The target was human epidermal growth factor receptor kinase substrate 8-like protein 2 (EPS8L2): MHETSQYHVQHLATFIMDKSEAITSVDDAIRKLVQLSSKEKIWTQEMLLQVNDQSLRLLDIESQEELEDFPLPTVQRSQTVLNQLRYPSVLLLVCQDSEQSKPDVHFFHCDEVEAELVHEDIESALADCRLGKKMRPQTLKGHQEKIRQRQSILPPP

The starting binder was a 123-residue nanobody: EVQLVESGGGLVQPGGSLRLSCAASGFTFSRYAMSWVRQAPGKGLEWVATISGSGGSTDYVDSVKGRFTISRDNAKKSLYLQMNSLRAEDTAVYYCAREPFRYYGSGPYFDYRGQGTLVTVSS

Backbone model:
Amino acid sequence: MHETSQYHVQHLATFIMDKSEAITSVDDAIRKLVQLSSKEKIWTQEMLLQVNDQSLRLLDIESQEELEDFPLPTVQRSQTVLNQLRYPSVLLLVCQDSEQSKPDVHFFHCDEVEAELVHEDIESALADCRLGKKMRPQTLKGHQEKIRQRQSILPPP
Amino acid sequence: EVQLVESGGGLVQPGGSLRLSCAASGFTFSRYAMSWVRQAPGKGLEWVATISGSGGSTDYVDSVKGRFTISRDNAKKSLYLQMNSLRAEDTAVYYCAREPFRYYGSGPYFDYRGQGTLVTVSS
């Protein structure tokens, strides 16, 4: 539990959970993913998913550059997906940080370690987080300016 | 360190054409979807087009469909935007942007962009 675990995964898709996108539940998001899969419109990207006592991190598989960080308090849900996709072992995560008006749902194919085992590790980390006050939000530092365009297109100041 | 450098902007008359380029370095270019975004004077950022890492899939904002073509050359680590039938409303600074993962929503999620190249469409 206090050890860092790392899993090879393939990112399949991330969706905003919003009425304007017809996605108000996890089931809606799963249906959307199935639709994309049937149209062969899924763009996979290999990543490392790292589970530690503070966050879930997505890393580039070759350079280990951090692609995204999900502090454990921002993770609302972890779930496996069975028999609804052509990918045999799928994990979903629902995440929302304090700057997001709507949560996101992220889908990963777990090709080396089954999604259920990754899910159990994540659930253990979440349970430990709820028992302690060891967590604080992490902030990204030190890189080129990032553009965030999740909810709208707004002018920068 | 990720670097994206745009070029090819300039002054062009309405109805004209221009081709933008973006040189990428510091990452495995072929593994990332890439986008063009633009910012008109006094306005916010607007997503223009996205291309998958392999180049097999593209998507465009409605206002440029049929006029703009996004492409890439993974051997040269370069991203392109061919802009035809240019209009005054296409005047903007154009940025090359990297998508860390595929986001479906009100627009793609970007983690890096370049410094931009200015396109001015004027008589």

Numbering runs sequentially along each chain and follows no antibody scheme. All structures and binding effects here were computed, and none was measured.

The site lay mostly on the target's strands. The binder's CDR3 paired with the backbone of target Thr14 through Arg102 and Tyr104, while its aromatic Phe101, Tyr103 and Tyr104 covered the surrounding surface. CDR2 rested against target Trp43, and Arg31 in CDR1 formed salt bridges with target Asp60 and Glu62.

## Mutant 1: S30K, G107D, P108K

The binder with S30K, G107D and P108K was predicted to be comparable to the starting design, which remained the running best. Unlike glycine, Asp107 lay against target Ile16, but it also sat near target Asp18, where repulsion may have offset any gain. Both new lysines only grazed the target.

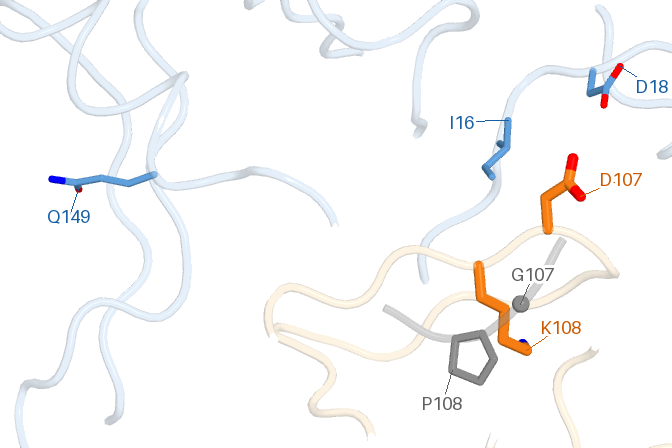
G107D and P108K near target Ile16, Asp18 and Gln149, with old side chains gray, new ones orange and target residues blue. In every panel, a dashed line is a polar contact in that particular model; the text counts only contacts that most of the models share.

## Mutant 2: R102Q

Swapping in R102Q probably left a weaker binder in the prediction, and the change was dropped. Gln102 kept arginine's contacts with target Thr14 and Trp43 and added hydrogen bonds to the target backbone at Lys41 and Trp43. However, the binder shifted: Arg31 traded target Glu62 for Glu46, and Pro100 lost its hydrogen bond to target Gln45. The local gains may not have repaid that rearrangement.

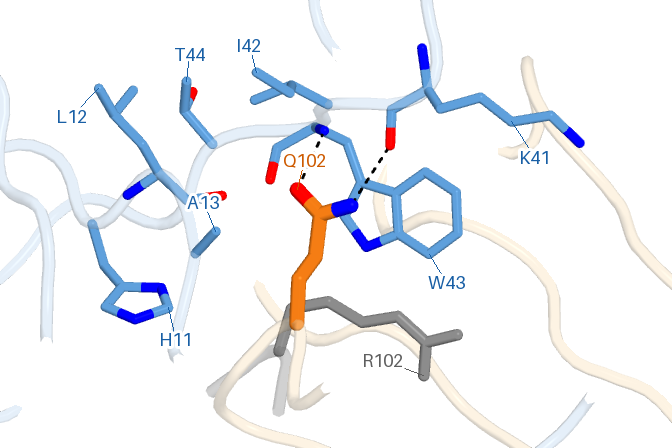
R102Q with target residues including Lys41, Ile42 and Trp43.

## Mutant 3: P108K, Y112H

With P108K and Y112H swapped in, the nanobody ended up a weaker predicted binder, so neither was kept. Binder Pro108 had only brushed target Gln149, and Tyr112 had no lasting contact. The mutant could not be placed reliably, leaving the loss unexplained.

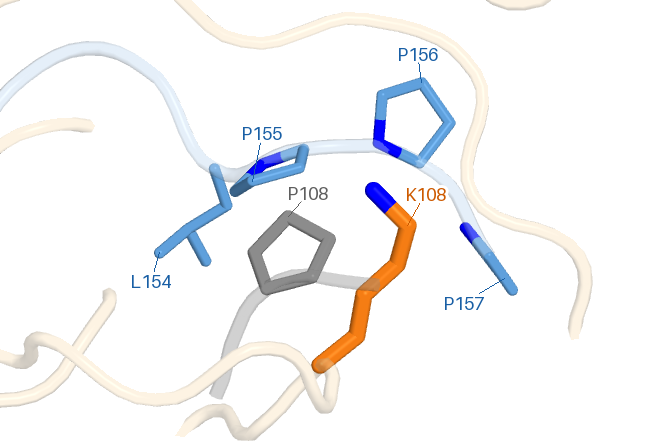
P108K near target Leu154 to Pro157, with the old binder overlaid on the new pose.

## Mutant 4: R31N

Once R31N was introduced, the predicted interaction strengthened greatly, and this mutant became the running best. Asn31 gave up the salt bridges to target Asp60 and Glu62 and hydrogen-bonded to the backbone of target Glu46. Binder Thr28 settled against target Glu62, while Phe101 lost contact with target Met47. Exposed salt bridges often yield little after the costs of shedding water and fixing a long side chain, so a short amide may have suited this edge better.

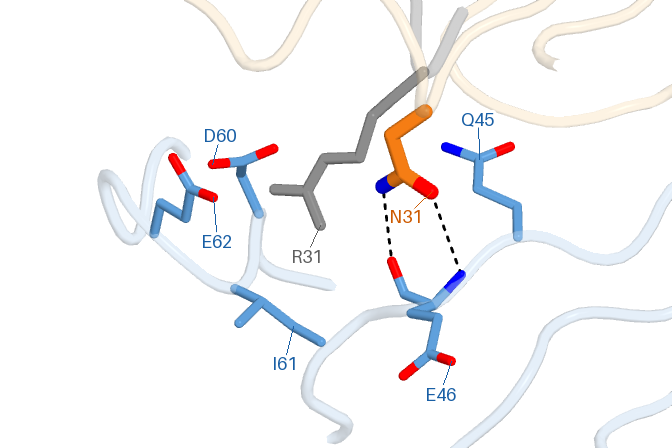
R31N with target Gln45, Glu46, Asp60 and Glu62.

## Mutant 5: N31R, R102Q, P108K

With N31R, R102Q and P108K, the binder was expected to bind less avidly than the running best and was set aside. Arg31 regained target Asp60 but lost the bond to Glu46. Gln102 held the backbone of target Thr14 without arginine's packing against Trp43, and Lys108 stayed peripheral. Either loss could have contributed.

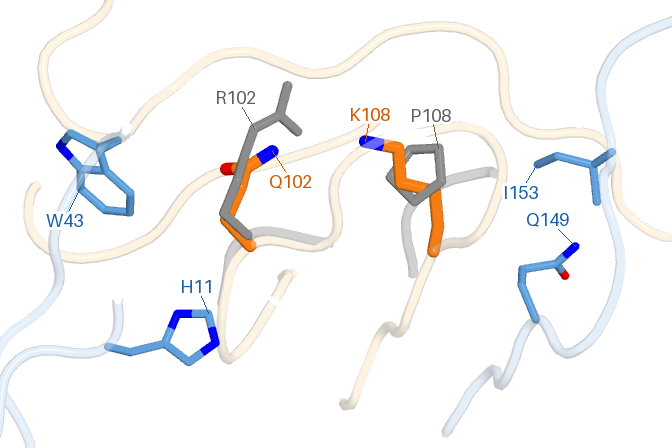
R102Q and P108K with target His11, Trp43, Gln149 and Ile153.

## Mutant 6: N31R, Y104W, P108K

The binder with N31R, Y104W and P108K was a far weaker predicted hit and was discarded. No dependable pose emerged. Binder Tyr104 had fitted against target Ala13, Phe15 and Leu36 while hydrogen-bonding to the backbone of Lys41. Tryptophan is bulkier and lacks the hydroxyl, so it may have fitted poorly, though Asn31 was removed at the same time.

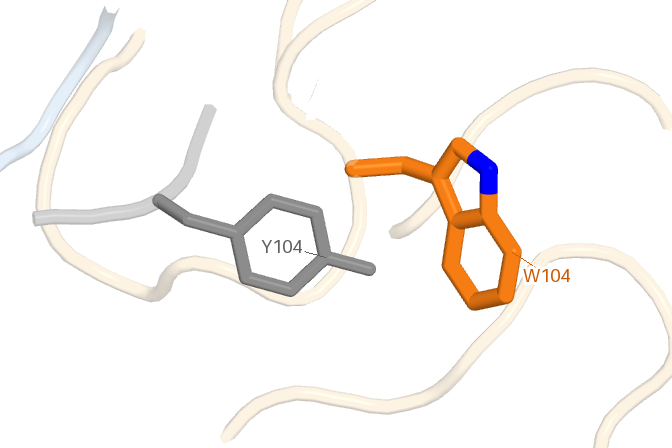
Y104W with the old binder overlaid on the new pose and no target residue near enough to draw.

## Mutant 7: N31R, P108T, Y112K

Swapping in N31R, P108T and Y112K left a much weaker predicted binder, and the running best stood. Asn31 had bonded to target Glu46, whereas Pro108 and Tyr112 had made only glancing contacts. The mutant's placement was too uncertain to explain so large a drop.

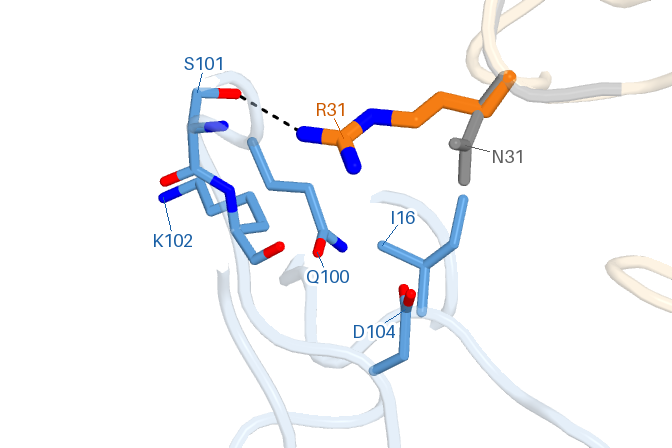
N31R near target Ile16, Gln100, Lys102 and Asp104, with the old binder overlaid on the new pose.

## Mutant 8: N31Y, R102H

With N31Y and R102H swapped in, modelled binding ended up far weaker, and both were dropped. Rings replaced the small amide that bonded to target Glu46 and the flexible arginine that lay on target Trp43. Either might have been hard to accommodate, but there was no trustworthy pose to check.

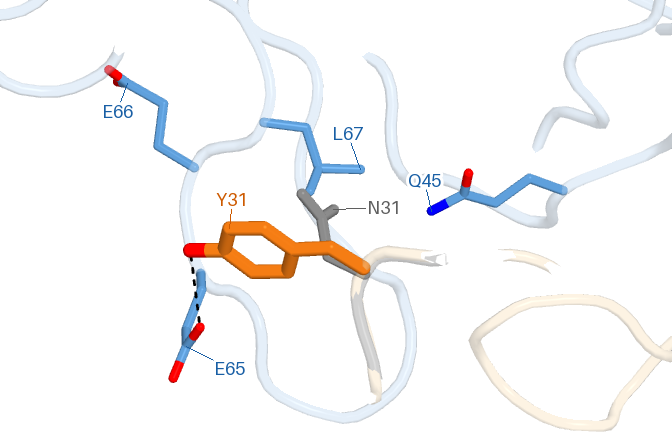
N31Y near target Gln45, Glu65, Glu66 and Leu67, with the old binder overlaid on the new pose.

## Mutant 9: N31R, A33Y, P108T, Y112K

Once N31R, A33Y, P108T and Y112K were introduced, the computed interaction strengthened slightly, giving a new running best. Tyr33 lay against target Trp43, as alanine had, but the binder shifted and CDR2 let go of that ring. Arg31 left target Glu46, bridged to Asp60 and made a backbone hydrogen bond with Trp43. Thr108 and Lys112 remained marginal.

Only A33Y separated this mutant from mutant 7, so tyrosine accounted for the recovery in this background, perhaps by supporting a different seating on target Trp43.

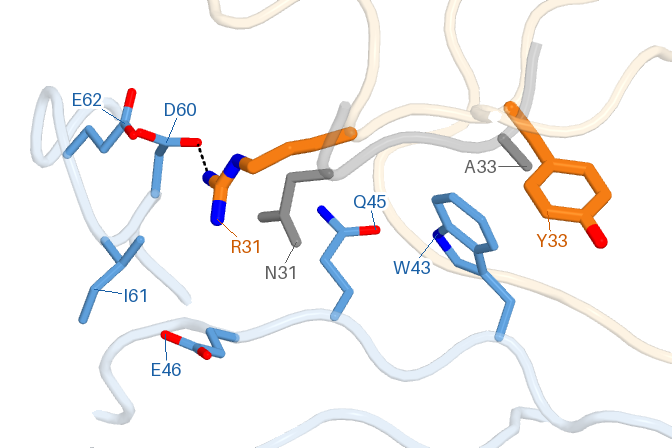
N31R and A33Y with target Trp43, Glu46, Asp60 and Glu62.

## Mutant 10: S30K, R31N, Y33A, G107H, T108L

With S30K, R31N, Y33A, G107H and T108L, the binder was predicted to bind slightly more avidly and became the running best. The pose moved again, and binder Thr50 and Ser52 rejoined Ala33 on target Trp43. Asn31 gave up arginine's bonds and only skimmed target Gln45 and Glu46, while Lys30 found no stable partner.

In CDR3, two faint contacts gave way to firmer ones: His107 packed against target Ile16, and Leu108 paired backbones with target Gln149. These may have helped, but no single change could be credited.

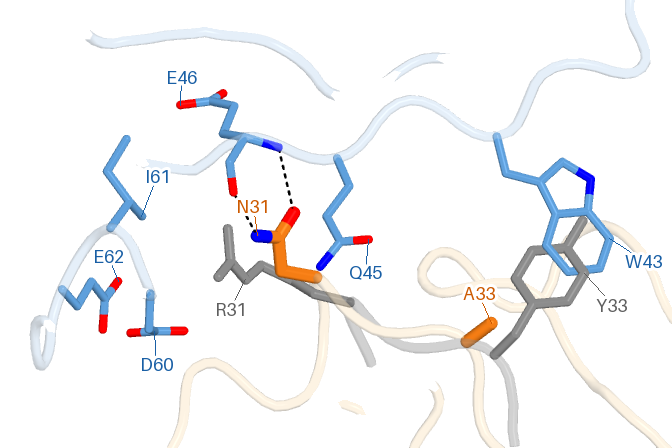
R31N and Y33A with target Trp43, Gln45, Glu46 and Asp60.

## Mutant 11: K65Q, H107N, L108K

The binder with K65Q, H107N and L108K was a weaker predicted hit and was not kept. Asn107 lost histidine's packing against target Ile16, and Lys108 lost the backbone pairing with target Gln149. Framework position 65 stayed out of the interface, making the CDR3 changes the likelier cause.

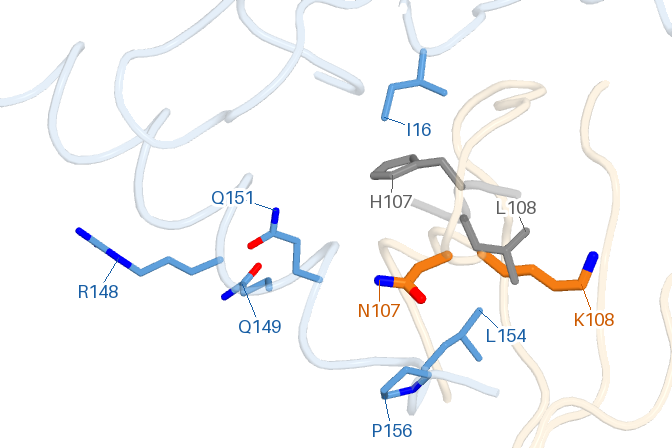
H107N and L108K with target Ile16, Gln149, Gln151 and Leu154.

## Mutant 12: K65Q, H107R, L108M

Swapping in K65Q, H107R and L108M left an about equally good predicted binder, so the running best held. Arg107 preserved the packing against target Ile16 despite the like charge of target Arg150 nearby. Met108 lost the bond to target Gln149, and Gln65 made no contact. A shift in pose gave CDR1 new contacts with target Asp60 and Ile61, possibly compensating.

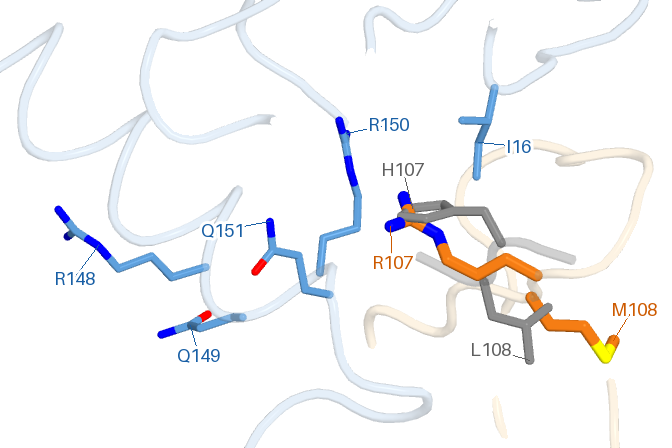
H107R and L108M with target Ile16, Gln149 and Arg150.

## Mutant 13: K65Q, L108K

With K65Q and L108K swapped in, predicted binding ended up much like that of the running best, which stayed. Lys108 again lost the bond to target Gln149, suggesting that it was dispensable. Mutant 11 differed only by H107N, which tied that earlier loss to Asn107, plausibly through its failure to cover target Ile16 in this background.

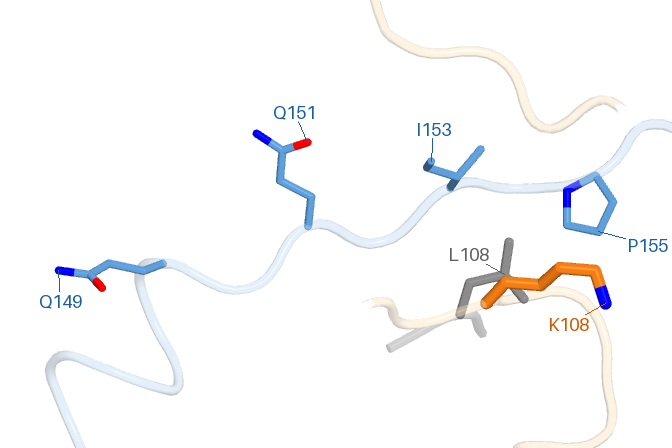
L108K with target Gln149, Gln151, Ile153 and Pro155.

## Mutant 14: K65Q

Once K65Q was introduced alone, the modelled interaction persisted at about the same strength, and the change was not adopted. Neither side chain engaged the target. The pose shifted and brought binder Val37, Leu45 and Tyr95 against target Leu154, without evident benefit.

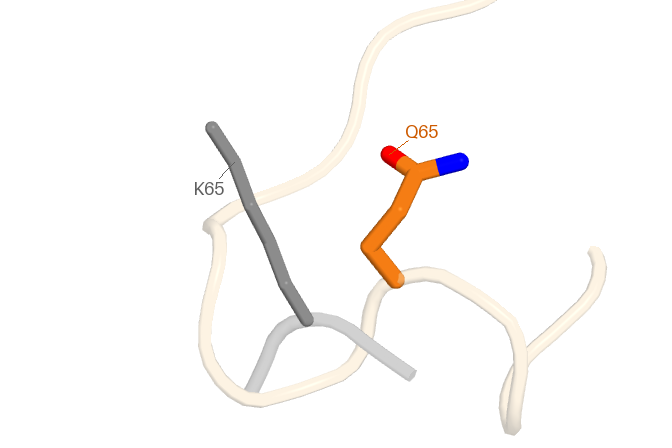
K65Q, with no target residue near enough to draw.

## Mutant 15: K65Q, H107Y, L108K

With K65Q, H107Y and L108K, the binder was expected to bind about as before and did not replace the running best. Tyr107 kept the contact with target Ile16 and also reached Ser152, so another ring apparently served as well as histidine. Lys108 lost the pairing with target Gln149, and Gln65 remained uninvolved.

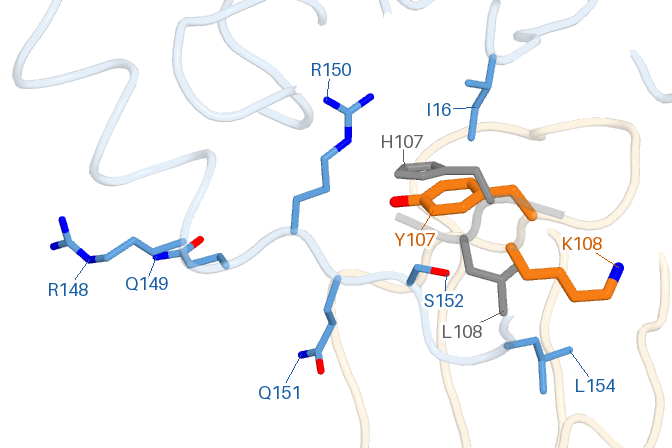
H107Y and L108K with target Ile16, Gln149, Gln151 and Ser152.

## Overall design and target preferences

The best design overall was mutant 10: EVQLVESGGGLVQPGGSLRLSCAASGFTFKNYAMSWVRQAPGKGLEWVATISGSGGSTDYVDSVKGRFTISRDNAKKSLYLQMNSLRAEDTAVYYCAREPFRYYGSHLYFDKRGQGTLVTVSS

It carried S30K, R31N, G107H, P108L and Y112K relative to the start and was predicted to bind far better.

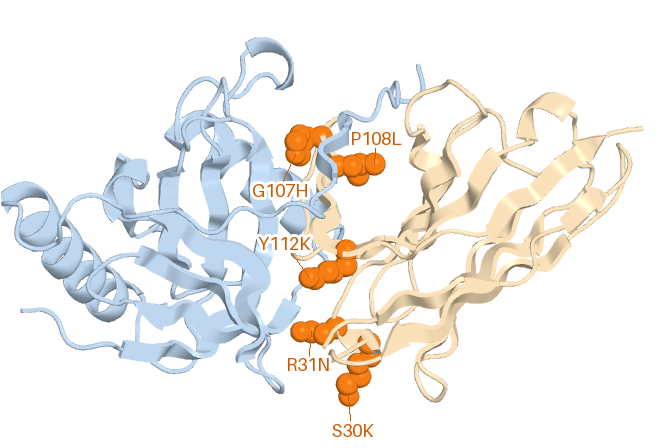
The final complex, with the target pale blue, the binder pale orange and side chains differing from the start as orange spheres.

The predictions favored an aromatic CDR3 core, with binder Phe101 on target His11 and His106, Tyr103 on target Ile16 and Asp104, and Tyr104 on target Ala13, Phe15 and Leu36. Binder Arg102 and Tyr104 paired with the backbone of target Thr14. Replacing either looked unfavorable, although only R102Q was tested alone and its result was tentative.

Around that core, the predictions preferred asparagine at binder position 31 when Ala33 and CDR2 enclosed target Trp43; arginine competed only alongside Tyr33. Binder position 107 suited a side chain large enough to cover target Ile16, such as histidine, tyrosine or arginine, with asparagine best avoided. Positions 65 and 108 tolerated change. Extra salt bridges or peripheral contacts did not in themselves improve predicted binding.